The target is a stress responsive protein from Rhodospirillales.

Target sequence: MSVFYHVVMMKYRDGADAAFHEKVQEYCQAIQEACAGVLSYDYATNKATRSQGFDYAILARFESEDHHDAYQIDPNHVAMKTFMATQIEKMVVLDCTAS

Starting nanobody (VHH), numbered sequentially like the target: DVQLVESGGGLVQPGGSLRLSCAASESGFRRALRAWYRQGPGEQRELVAVIDPYGTTNYADSVKGRFTISRDNAKNMVYLLMSNLRPEDTAVYYCNRFFGEPWGQGTQVTVSS

The two are predicted to dock like this:
């Protein structure tokens, strides 16, 4: 089994307050419950001092690349991206299979 | 290969309205999170509005209640209806996928009395 990793690091604008982060966490829970093949889907803070302002991340593991592809169009994921979009200043994505 | 064509900009007085249009050449944009951005003089490009394939929208705080994003998936078109325009809305407006590249030439909106 090759686990597919989906890591998204976000640099947010100043408007991303506690209520915003709470809502993102709600979406993450909905994605974990609704999307097939999600092994883990975590909303995390970056503890590194060398973060360059990328203080938040989504850390996701999928059973396969096909499951990640299906997740991309899942209504819960799309809704989360739409909600987050105006607060994201910069975003970096790592998608890979690790051995 | 993607070609993005923005249109509908112009000179308007404060309080006026404009409707911007965005044509995309690639059918893959039909399923994408589509966005309008703007860039004012000497400023960085900023997100203004987004719309997902299901019609759910979100807006930058500076334009909430005044701008409306919409899409026509059959025509692969995205629109921005701008109402109650203010001088600070003066910018070149661009459409794209959320964090997409490359960019089109944009369409200039100028709001001045």
């Amino acid at each position: 089994m090759s686990v597919f990793y989906h890591v998204v690091m976000m640099k947010y604008r100043d408007g991303a307050d506690a209520a915003f982060h709470e809502k993102v966490q709600e979406y993450c829970q909905a994605i974990q419950e609704a999307c097939a093949g999600v092994l883990s889907y975590d909303y995390a803070t970056n503890k590194a001092t060398r973060s360059q302002g990328f203080d938040y991340a989504i850390l996701a593991r999928f059973e396969s690349e096909d499951h990640h592809d299906a997740y991309q169009i899942d209504p819960n994921h799309v809704a989360m991206k739409t909600f987050m979009a105006t607060q994201i200043e910069k975003m970096v994505v790592l998608d890979c299979t690790a051995s | 290969d993607v070609q993005l064509v923005e249109s509908g900009g112009g000179l308007v007085q404060p309080g006026g309205s404009l409707r911007l249009s965005c044509a995309a050449s690639e059918s893959g944009f039909r399923r994408a999170l589509r966005a309008w951005y703007r860039q004012g003089p000497g400023e960085q490009r900023e997100l203004v509005a987004v719309i997902d394939p299901y019609g759910t929208t979100n807006y930058a705080d500076s334009v909430k209640g005044r701008f409306t994003i919409s899409r026509d998936n059959a025509k692969n078109m995205v629109y921005l209806l701008m109402s109650n325009l203010r001088p600070e809305d003066t910018a070149v407006y661009y459409c794209n996928r959320f964090f997409g590249e490359p960019w089109g030439q944009g369409t200039q909106v100028t709001v001045s009395s």

All structures and effects on binding described here are predictions, presumably reasonable ones, and none was measured.

## Trial 1: R31L

Binder R31, in CDR1, only grazed target I73. R31L was predicted to leave the binder about as potent as before. Leucine found no lasting contact, suggesting that the position contributed little in this pose, and the starting design was kept.

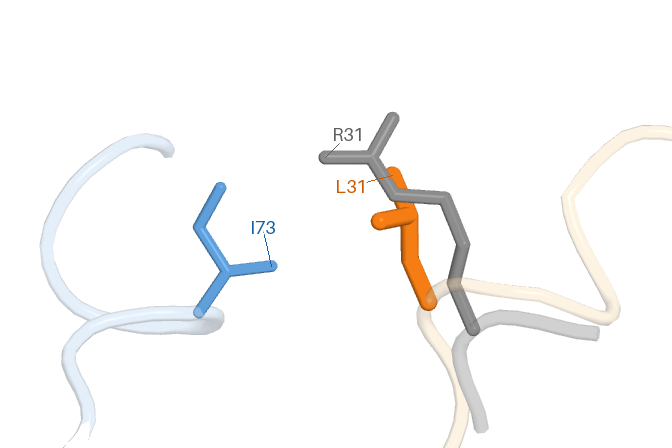
R31L beside target I73, with the old side chain in gray, the new one in orange and target residues in blue. Dashes in these pictures mark polar contacts in a single prediction; the text follows the consensus of the predictions, so the two can differ.

## Trial 2: Y54L

In CDR2, Y54 hydrogen-bonded to the backbone of target I73 and rested against P75 and V78. In the Y54L variant, predicted recognition of the target was poorer. The complex could not be modelled reliably, but leucine lacks both the hydroxyl and the flat ring, so either loss may have mattered.

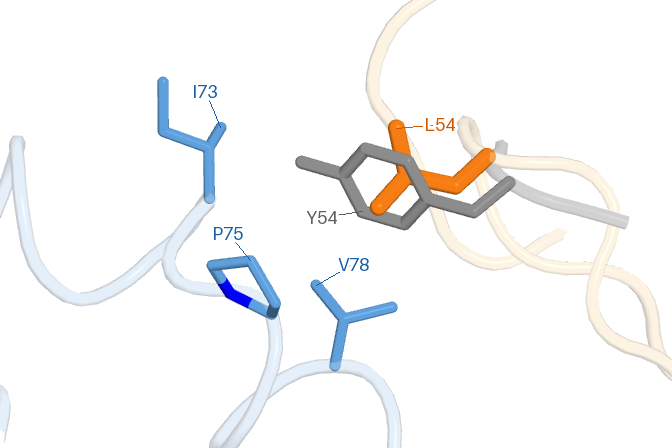
Y54L with target I73, P75 and V78.

## Trial 3: D52R

D52, also in CDR2, lay against target V78 and hydrogen-bonded to T82. As a variant of the starting design, D52R was a weaker predicted binder, and its placement was uncertain. A long, charged arginine probably fits poorly where a short side chain sits close to the target helix.

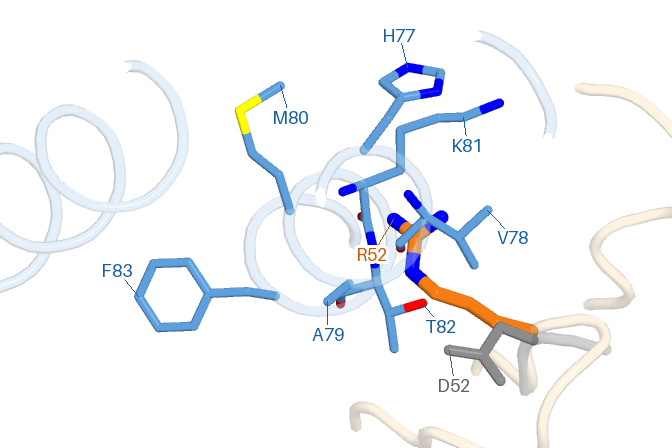
D52R laid onto the earlier design's pose, with target V78, K81, T82 and their neighbors.

## Trial 4: N58L+Y59Q+F98W

In CDR2, N58 hydrogen-bonded to the backbone of target T82 and F83 and touched T82 and T86, while Y59 brushed T86. F98, in CDR3, met A85 and I88. Together, the mutations rendered the binder less potent in the prediction, with no dependable binding geometry. Leucine cannot make the side-chain hydrogen bonds of N58, a plausible cost, though this trial could not separate the three changes.

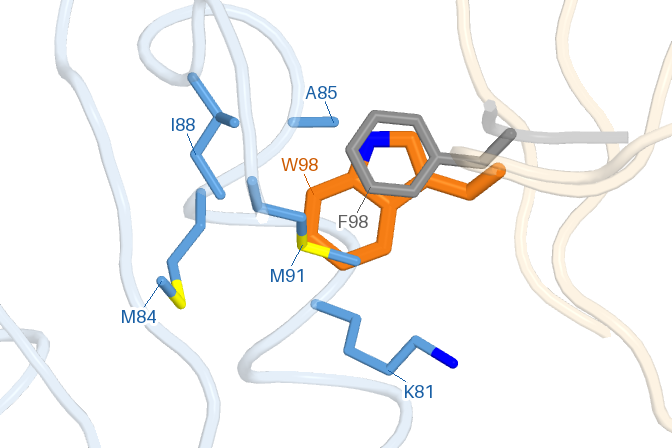
F98W, one of the three mutations, with target K81, M84, A85, I88 and M91.

## Trial 5: R30S

R30, in CDR1, had no persistent contact with the target. In the R30S variant, predicted recognition was essentially intact. Serine also stayed clear of the target, and binder N58 lost its contact with T86 at no evident cost. The mutation was not carried forward.

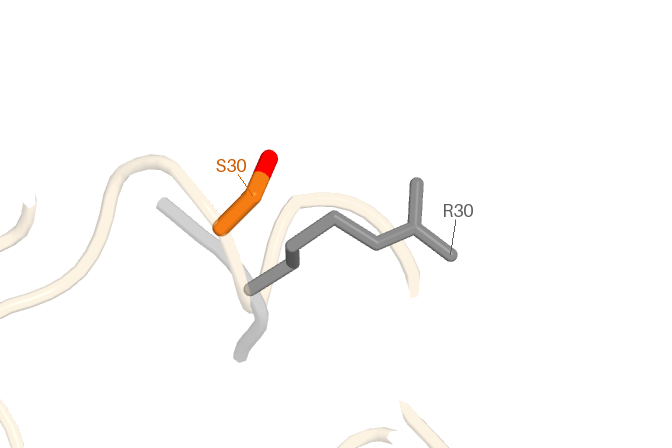
R30S, with no target residue close enough to be drawn.

## Trial 6: L33Y+Y59T+F98V

L33, in CDR1, leaned on target K81, Y59 lightly touched T86, and F98 covered A85 and I88. This variant was expected to bind more weakly than the starting design. Its pose was unresolved. Valine may have covered too little of the nonpolar patch, or tyrosine may have crowded the helix, but no single mutation could be blamed.

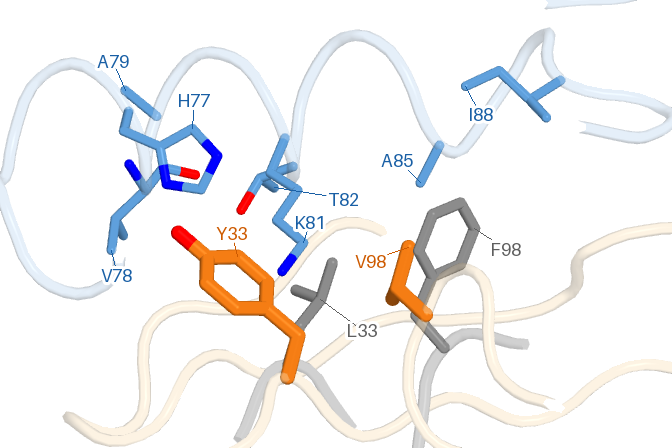
L33Y and F98V with target residues including V78, K81, T82, A85 and I88.

## Trial 7: F98W

Here F98, which contacted target A85 and I88, was changed alone. F98W made the binder more potent in the prediction and became the best design so far. Tryptophan kept both contacts and added K81 and M91, so the gain probably came from covering more nonpolar surface. This also pointed to N58L, Y59Q or both as the liability in trial 4.

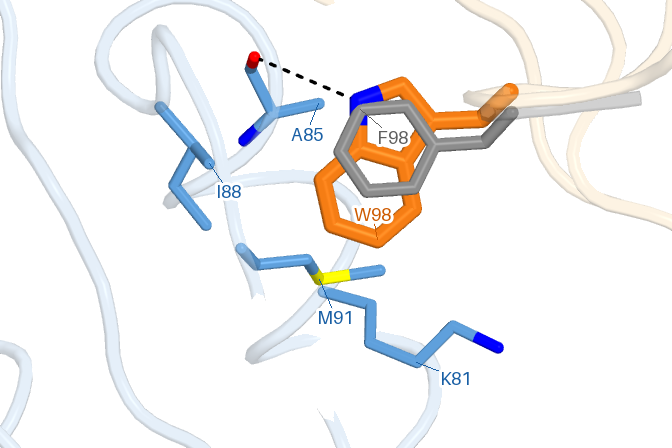
F98W with target K81, A85, I88 and M91.

## Trial 8: L33E

With W98 in place, binder L33 touched target K81 and T82. In the L33E variant, predicted recognition was much poorer, and no convincing complex emerged. Glutamate might seem a natural partner for lysine, but this site probably offers the hydrocarbon stem of K81, against which a carboxylate would be costly to bury.

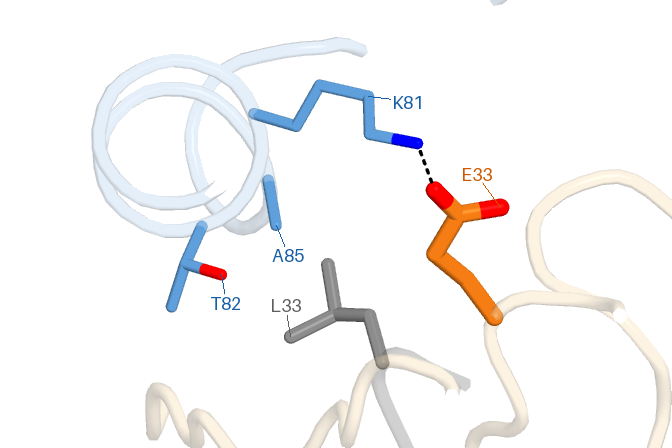
L33E with target K81, T82 and A85.

## Trial 9: P53I

P53, in CDR2, made only glancing contact with target V78. P53I was a far weaker predicted binder than the best design so far and could not be placed with confidence. So slight a contact does not explain the loss. Proline may instead hold the loop in a shape that presents its neighbors, D52 and Y54, to the target.

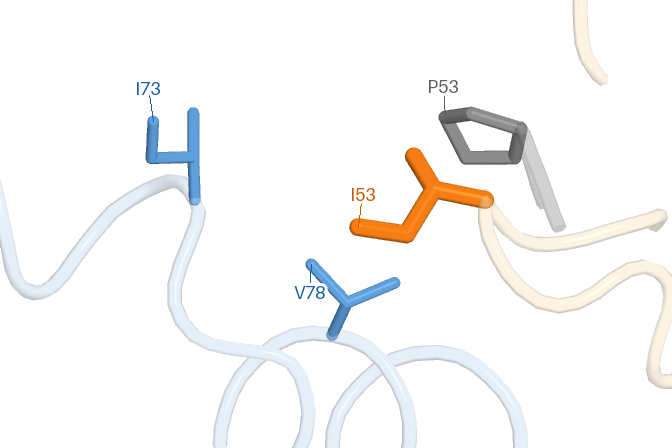
P53I laid onto the earlier design's pose, with target I73 and V78.

## Trial 10: L33F

L33F put an aromatic ring where leucine met target K81 and T82. It was predicted to render the binder much less potent, and the binding mode was uncertain. Nonpolar character alone was evidently not enough. The larger ring may have been hard to accommodate in this design, which carried D52 and W98.

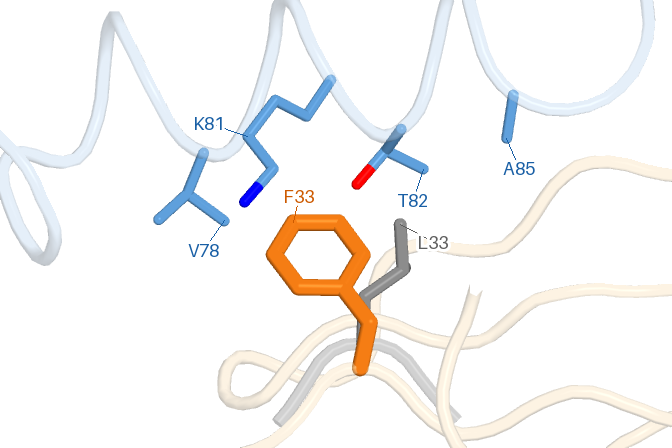
L33F with target V78, K81, T82 and A85.

## Trial 11: D52N

Binder D52 still touched target V78 and hydrogen-bonded to T82. In the D52N variant, predicted recognition was better, and this design, carrying F98W+D52N, became the best so far. Asparagine preserved both interactions, while binder T56 lost a contact with T82. A neutral amide is probably cheaper to bury beside valine than a charged group, which also fits the result with arginine.

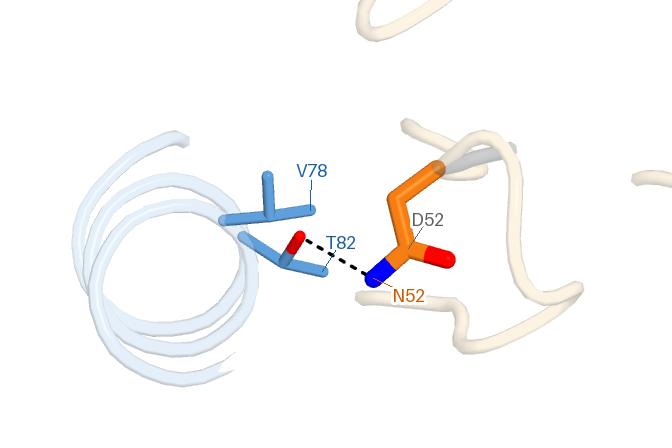
D52N with target V78 and T82.

## Trial 12: T57I

T57, in CDR2, was only marginally in contact with target T82. T57I was a weaker predicted binder than the best design so far. Isoleucine was just as peripheral, and binder T56 regained its contact with T82. These contacts offer no clear reason for the decline.

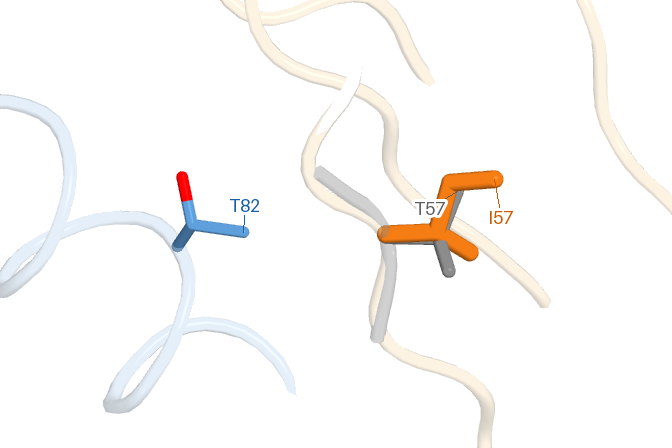
T57I with target T82.

## Trial 13: L33F

The leucine against target K81 and T82 was again changed to phenylalanine, now with N52 and W98 present. L33F lowered the binder's predicted potency. This time the ring could be placed, and it reached V78 as well as K81 and T82. Binder F99 gained a contact with E89, while Y54 lost P75. The ring may have won its extra contact by disturbing the fit elsewhere.

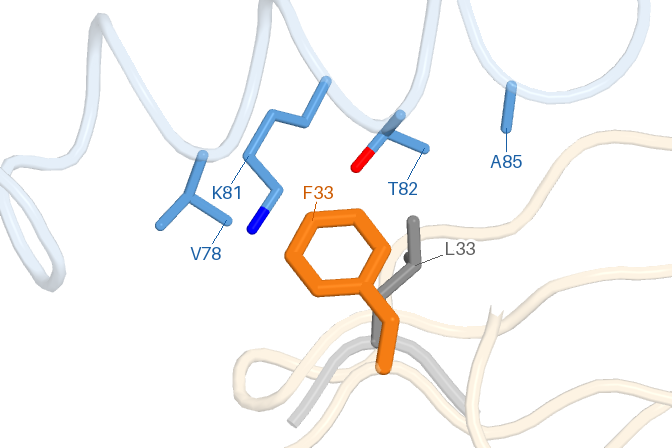
L33F in the N52 design, with target V78, K81, T82 and A85.

## Trial 14: R31K+L33G+N58D

R31 skimmed target I73, L33 met K81 and T82, and N58 bonded to the backbone of T82 and F83 while touching T82 and T86. In the triple variant, predicted recognition was far poorer, with no trustworthy pose. Glycine removes the side chain at 33, and aspartate cannot donate hydrogen bonds as asparagine does. Either could be costly, but their effects were not separated.

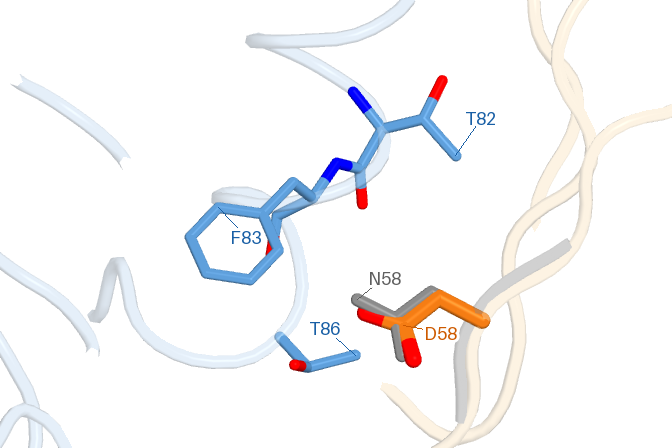
N58D laid onto the earlier design's pose, with target T82, F83 and T86.

## Trial 15: Y54W

Y54 was hydrogen-bonded to the backbone of target I73 and in contact with P75 and V78. Y54W was computed to be a weaker binder than the best design so far. Tryptophan retained P75 and V78 but lost the hydrogen bond. Taken with Y54L, this suggested that the tyrosine hydroxyl matters and that nonpolar bulk cannot replace it.

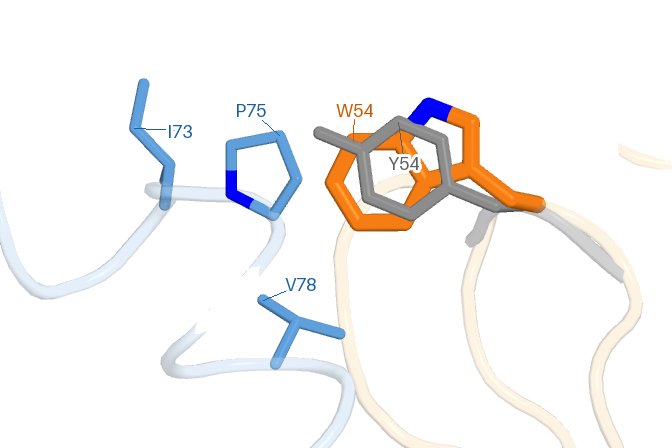
Y54W with target I73, P75 and V78.

## Trial 16: G28N+L33F+W98F

G28, in CDR1, had no regular target contact. L33 touched K81 and T82, and W98 spanned K81, A85, I88 and M91. The combination rendered the binder far more potent in the prediction and became the best design so far, retaining N52.

N28 stayed off the target, F33 added V78, and the restored F98 reached all four of tryptophan's partners. Binder R31 gained a salt bridge and a backbone hydrogen bond with target D69, and framework E46 met R13. Y54 lost P75, and N58 lost its bond to F83 and its packing against T82.

Residues 33 and 98 both bordered K81, so F33 may fit beside phenylalanine but crowd tryptophan, consistent with trials 10 and 13. N28 could also have reshaped CDR1. No mutation could be credited alone.

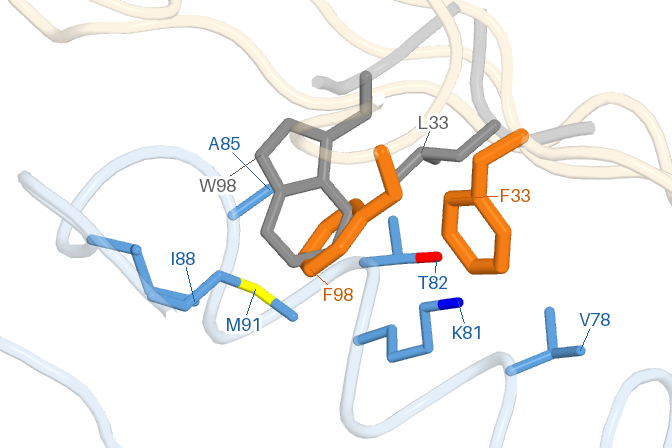
W98F and L33F with target V78, K81, T82, A85, I88 and M91.

## Trial 17: F33N

Binder F33 now lay across target V78, K81 and T82. In the F33N variant, predicted recognition was much poorer, and the complex was no longer well defined. As with glutamate, a polar side chain probably could not replace the nonpolar contact with this helix face.

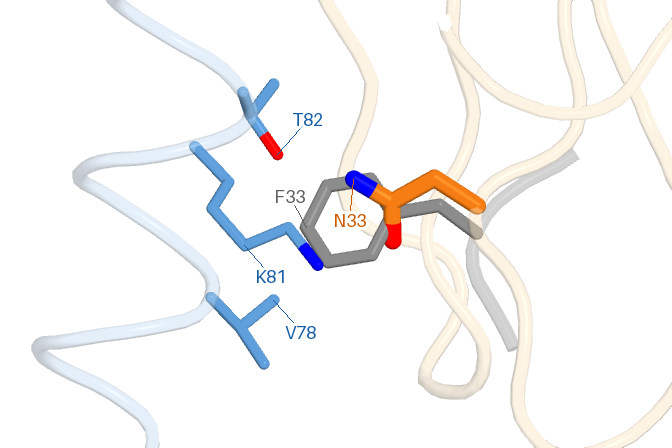
F33N with target V78, K81 and T82.

## The best design and what the target favors

The best design overall came from trial 16. It differed from the start by G28N+L33F+D52N and was predicted to bind far better, with a confidently modelled interface.

Final sequence: DVQLVESGGGLVQPGGSLRLSCAASESNFRRAFRAWYRQGPGEQRELVAVINPYGTTNYADSVKGRFTISRDNAKNMVYLLMSNLRPEDTAVYYCNRFFGEPWGQGTQVTVSS

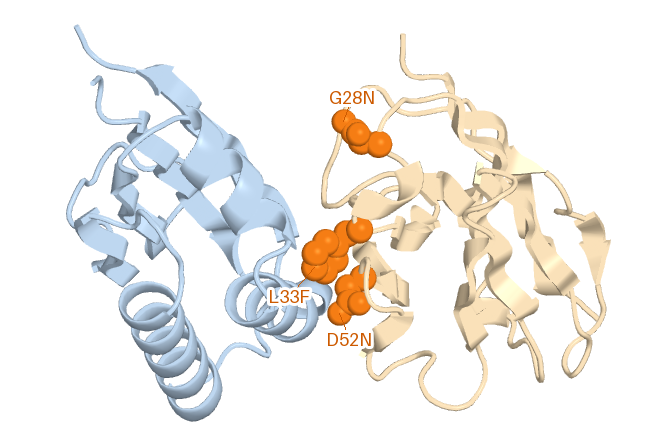
The whole final complex, with the target in pale blue, the binder in pale orange and side chains that differ from the start as orange spheres.

The predictions favor nonpolar coverage of target V78, K81, T82 and A85, continuing onto I88 in a loop and M91 in a strand. Binder F33 and F98 supplied much of it, supported by L47 on A85 and T86, V50 on A85, and F99 on I88 and M91. Positions 33 and 98 are best chosen together: tryptophan at 98 helped alongside L33, whereas phenylalanine at 33 was favored only with F98 and N28.

In CDR2, the predictions favor a short, neutral N52 bonding to target T82, proline at 53, and tyrosine at 54 bonding to the I73 backbone. N58, bonded to the T82 backbone, is worth keeping, although it was only ever changed in combinations. Binder R31 and E46 formed salt bridges with target D69 and R13 in the final model, but their value was not tested there.

The predictions argue against polar or charged side chains at 33, charge at 52, loss of the hydroxyl at 54, isoleucine at 53 or 57, and pairing F33 with W98.